# A nanobody against a glycoside hydrolase family 97 C-terminal domain-containing protein from Bacteroides thetaiotaomicron

Target: MQTLFWYDKPSFYNNEPEITFFENLPTVFDDSTVLLGEPGKQVFMARRKKDDWFVGGITNNNGSNEIITLNFLEPDKTYLAIVYTDDENERTSTHVKCSSFLTDSSQQMKFKLKPSGGVAIHFVPVMRGERIKYKKYKGQWL

Starting nanobody, numbered sequentially along the chain: QVQLVESGGGLVQAEGSLRLSCLVSGDVSGFYLLGWYRQAPGKQREFVARIDDSGSIDYADSVRGRFTISKDNSKKTLYLQMGSLQPEDTAVYYCRLIDFGTYWGQGTQVTVSS

All structures here are computed predictions, and each outcome is an assessment of the modelled interface, with nothing measured.

## CDR3 and CDR2

Mutant 1, D99G in the nanobody's CDR3, is predicted to destabilize the complex severely relative to the starting design, our first reference. D99 only grazes target Y84, while G99 makes a backbone hydrogen bond to target H122. Binder Y32 also gains a hydrogen bond to target Y84, and binder F100 reaches target N24. However, F100 loses its backbone bond to Y84 and its packing on target A120, and binder R96 loses its salt bridge to target E130. Glycine's flexibility may let the loop settle differently, at a net cost in this setting.

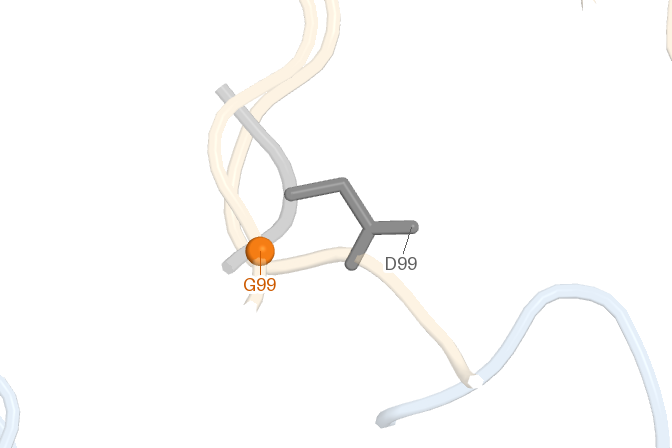
D99G is shown with no target residue near enough to draw; close-ups use gray for the old side chain, orange for the new and blue for the target. Only one of the repeated predictions is pictured each time, with dashes for its possible hydrogen bonds; the text goes by what most predictions agree on, which may be fewer bonds.

Mutant 2, D53L+S56H+I98L, is a far poorer predicted binder. In the reference, CDR2's D53 has no steady contact, S56 brushes target K133, and CDR3's I98 packs against target V124. The mutant cannot be placed on the target with confidence, so its contacts offer no explanation and no single swap can be blamed.

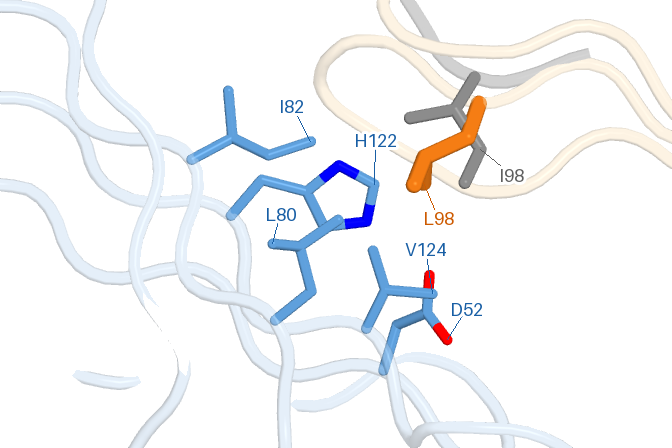
I98L is overlaid on the earlier pose, beside target D52, L80, I82, H122 and V124.

## The loop around target E130

Mutant 3, R50K in CDR2, is predicted to destabilize the complex. Lysine keeps arginine's packing and salt bridge with target E130, but drops the hydrogen bond to the backbone of target R131. The bridge from binder R96 to E130 disappears too. Preserving the charge at 50 is evidently not enough, perhaps because the side chain's shape affects how its neighbors meet E130.

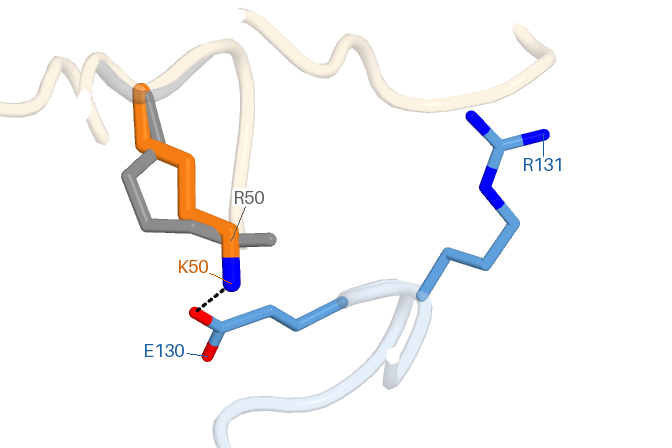
R50K is shown with target E130 and R131, the old binder overlaid on the new pose.

## CDR1 together with CDR3

Mutant 4, Y32G+F100W+T102A, makes a poorer predicted binder. Glycine in CDR1 gives up Y32's packing on target C98. Binder F100 sits among target L25, F54, Y84, A120 and H122, whereas the bulkier W100 lies against N15, E16, P17, T20 and C98, still bonded to Y84 through its backbone. Without T102's hydroxyl, the hydrogen bonds to target D52 and H122 give way to a backbone bond with N24 and packing on V124.

The pose shifts, and binder R45, F47 and R50 lose contacts along the target loop from M127 to E130. The new contacts apparently do not repay these losses.

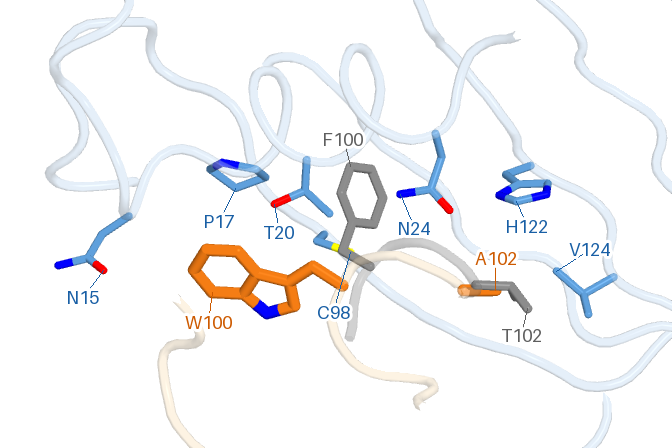
F100W and T102A are shown with target N15, P17, T20, N24, C98, H122 and V124, the old binder overlaid on the new pose.

Mutant 5, F31Y+Y32I+D99G, is predicted to destabilize the complex greatly. Position 31 has no steady contact with either side chain. I32 trades target C98 for I82 and Y134, while G99 only skims the target. Binder Y37 gains packing on target E130, but R50 loses it, and F100 leaves target F54. As in mutants 1 and 3, binder R96 loses its salt bridge to E130, which suggests that this pairing matters.

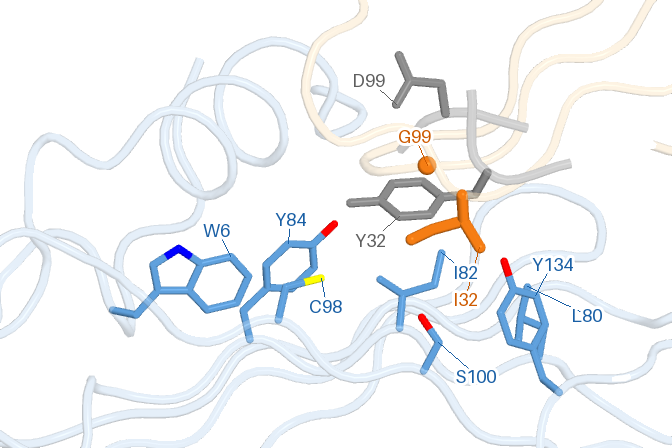
Y32I and D99G are shown with nearby target residues, including I82, Y84, C98 and Y134.

Mutant 6, Y32I+D99G+G101D, is predicted to stabilize the complex. I32 gives up target C98 without finding a steady partner, and G99 makes a backbone hydrogen bond to target H122, a role G101 held before. The new carboxylate of D101 forms a salt bridge with target K49. The pose moves, costing binder F47 its backbone bond to target R128 and binder F100 its packing on target F54.

Y32I and D99G both appear in the much poorer mutant 5, so the K49 bridge is a plausible source of the gain. The two mutants also differ at 31, however, so G101D is not isolated. All three swaps carry forward as the new reference.

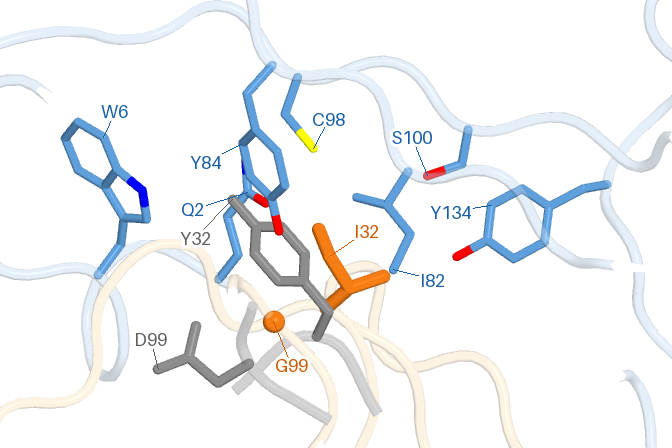
Y32I and D99G are shown with surrounding target residues, including W6, I82, Y84, C98 and Y134.

## Around target Y84 and V124

Mutant 7, D53V+F100M+D101E, is a poorer predicted binder than this reference. In a shifted pose, V53 finds target F5, where D53 had no steady contact. M100 still packs on target Y84 but lacks the backbone bond that F100 makes there. E101 keeps the negative charge yet only grazes target K49 and H122. Its extra methylene may misplace the carboxylate for the salt bridge, though the other swaps could contribute.

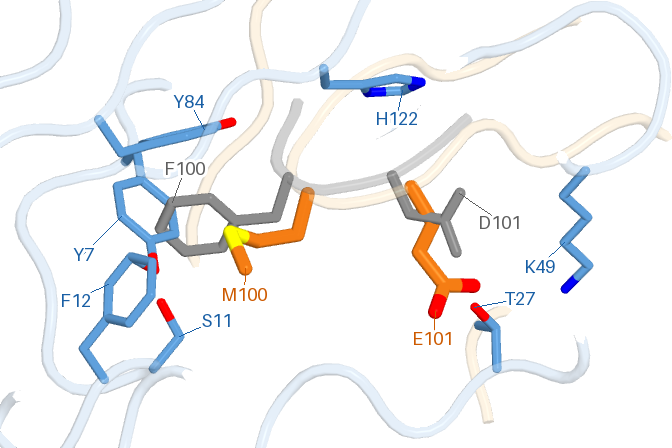
F100M and D101E are shown with nearby target residues, including K49, Y84 and H122.

Mutant 8, S29V in CDR1, leaves predicted binding essentially unchanged. Serine has no steady contact, and valine merely brushes target P10 and N24 as the pose shifts. A hydrophobic group probably earns little with so little surface to cover, and the reference keeps S29.

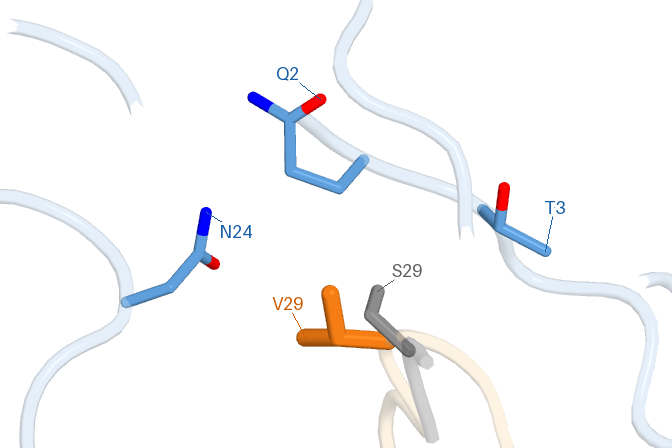
S29V is shown with target Q2, T3 and N24, the old binder overlaid on the new pose.

Mutant 9, S54P+I98M+F100Y, is predicted to destabilize the complex. P54 loses serine's faint contact with target K133, and flexible M98 only skims target V124, where isoleucine packs. Y100 keeps its contacts with target Y84 and adds F21 and N24. The pose shifts and binder R96 gains a salt bridge with target D52, but hydrogen bonds from binder Y37 to target E130 and from binder T102 to target H122 are lost. Extra aromatic packing seems not to compensate.

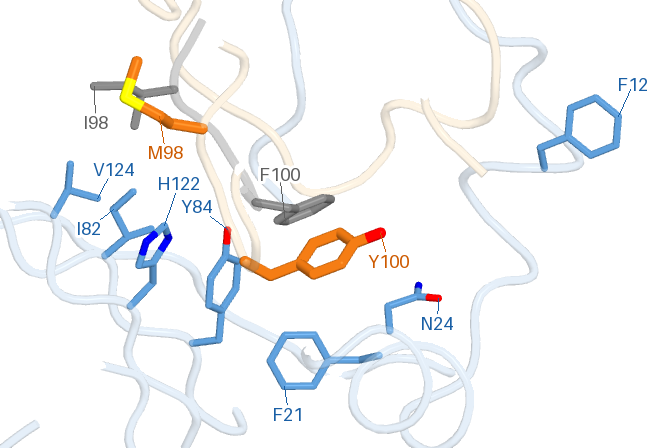
F100Y and I98M are shown with nearby target residues, including F21, N24, Y84, H122 and V124.

Mutant 10, I98V, is a better predicted binder and becomes the reference. Valine is one carbon smaller than isoleucine and still packs on target V124. The gains lie elsewhere: as the pose adjusts, binder I32 packs on target Y134, binder L33 packs on target L80, and binder D53 hydrogen-bonds to Y134. The smaller branched side chain may allow CDR1 and CDR2 to settle against the target.

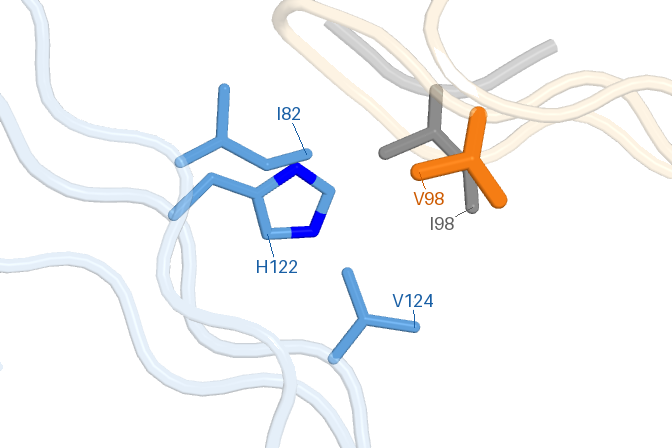
I98V is shown with target I82, H122 and V124.

## The polar contacts of CDR3 and CDR2

Mutant 11, G99V+F100I+T102Q, is predicted to destabilize the complex sharply. In the reference, the backbones of G99 and F100 hydrogen-bond to target Y84 and H122, F100 packs on target Y7 and Y84, and T102 bonds to target D52 and H122. No reliable pose emerges for the mutant. Valine may restrict a backbone shape that glycine permits, but that remains a guess.

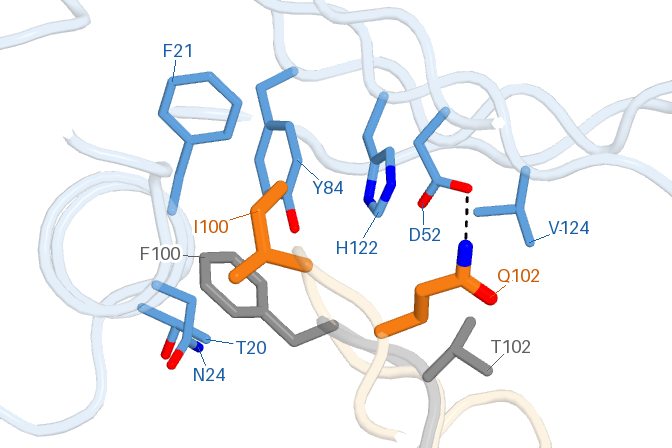
F100I and T102Q are shown with nearby target residues, including D52, Y84, H122 and V124.

Mutant 12, D53Q+D58Y+R96E, is a much poorer predicted binder. The swaps replace D53, which bonds to target Y134, D58, which grazes target R131, and R96, the salt-bridge partner of target E130. The pose is too uncertain to read new contacts from. Repulsion between binder E96 and target E130 is a reasonable suspect, although that swap is not tested alone.

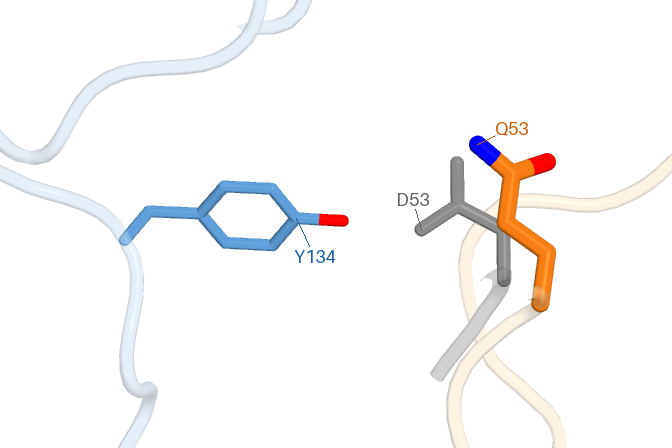
D53Q is overlaid on the earlier pose, beside target Y134.

With mutant 13, T102Q alone, the predicted complex is strongly destabilized. Glutamine keeps the hydrogen bond to target D52 but loses the one to H122. Threonine's short side chain seems to hold its hydroxyl where it can serve both, which the longer amide fails to do. This swap may also account for much of mutant 11's result.

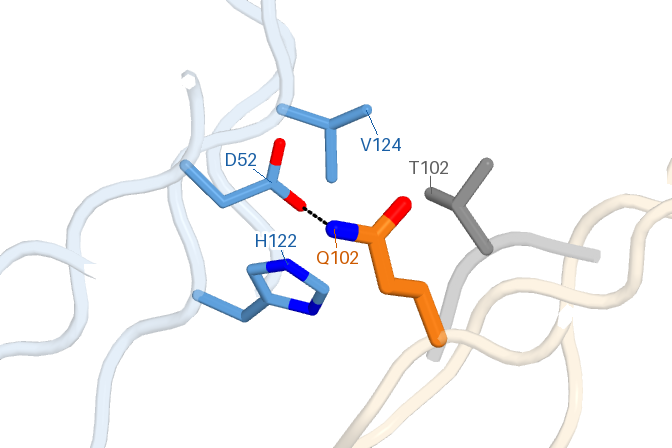
T102Q is shown with target D52, H122 and V124.

## The target's C-terminal loop and central strands

Mutant 14, R50H+D53R+F100V, is predicted to stabilize the complex. H50 replaces arginine's salt bridge to target E130 with a hydrogen bond and packing, stays against I132, and lacks the bond to the R131 backbone. R53 only brushes target Y134, to which D53 was bonded. V100 keeps the packing on target Y84 but gives up Y7 and phenylalanine's backbone bonds. The pose shifts, and binder L33 moves from target L80 to I132.

These contacts do not readily explain the gain, and no one swap can take the credit. They do suggest that neither arginine at 50 nor an aromatic ring at 100 is essential. All three swaps enter the reference.

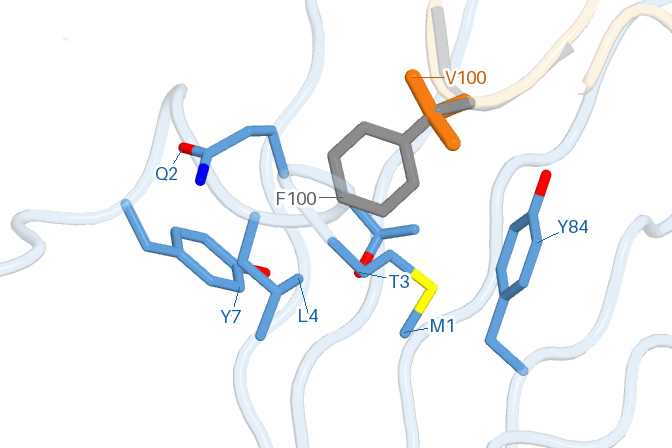
F100V is shown with target M1, Q2, T3, L4, Y7 and Y84.

Mutant 15, V98N+D101V+Y103L, gives a far poorer predicted binder. Polar N98 only grazes target V124, where valine packs. V101 cannot make aspartate's salt bridge to target K49, and it leaves F54 for F21 and N24. L103 also meets target N24, where Y103 had no steady contact, and binder V100 reaches target P17 and T20. In this shifted pose, binder G99 and T102 both lose their hydrogen bonds to target H122. CDR3 appears to exchange well-matched polar contacts for less useful packing.

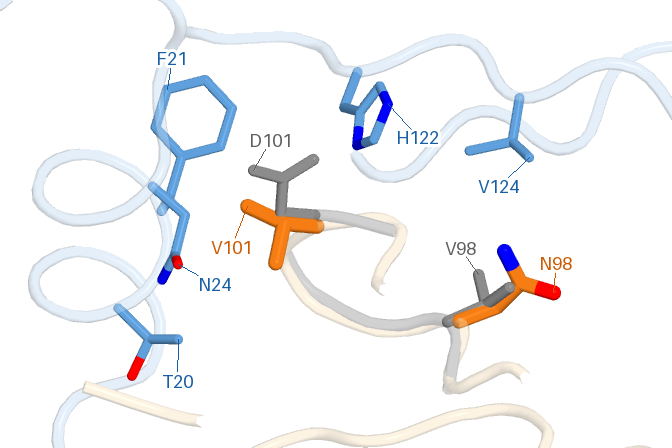
D101V and V98N are shown with target T20, F21, N24, H122 and V124, the old binder overlaid on the new pose.

## The whole interface

The best design is mutant 14, which carries Y32I+R50H+D53R+I98V+D99G+F100V+G101D. It is a far better predicted binder than the starting nanobody, and its interface is modelled with confidence.

Final sequence: QVQLVESGGGLVQAEGSLRLSCLVSGDVSGFILLGWYRQAPGKQREFVAHIDRSGSIDYADSVRGRFTISKDNSKKTLYLQMGSLQPEDTAVYYCRLVGVDTYWGQGTQVTVSS

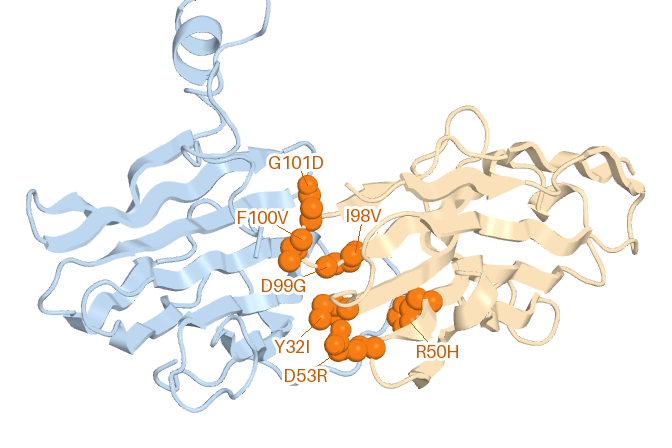
The final complex shows the target in pale blue, the binder in pale orange and the side chains that differ from the start as orange spheres.

Against the target's strands, the predictions favor a compact CDR3. Binder position 98 suits a small branched hydrophobe against target V124, and 102 suits threonine, bonded to both D52 and H122; these preferences rest on single swaps. From combined swaps, the favored residues are aspartate at 101 facing target K49, a hydrophobe as small as valine at 100 against Y84, and glycine at 99 with its backbone bonded to H122. That glycine is costly when introduced alone.

Along the target's C-terminal loop, the predictions favor surrounding E130 with binder R96 for charge and with Y37 and H50 for hydrogen bonds and packing. In the final model, binder I32 and L33 cover target I82, Y134 and I132, while framework Y37, R45 and F47 lie against the stretch from M127 to E130. Binder D58 and D61 pair with target R131, although binder R64 leaves a like charge nearby.

The predictions argue against glutamine at 102 and lysine at 50. Less directly, they disfavor an acid at 96, a long or polar side chain at 98, and replacing the aspartate at 101. New packing near target F21 and N24 does not appear to repay lost bonds to H122, K49 or E130.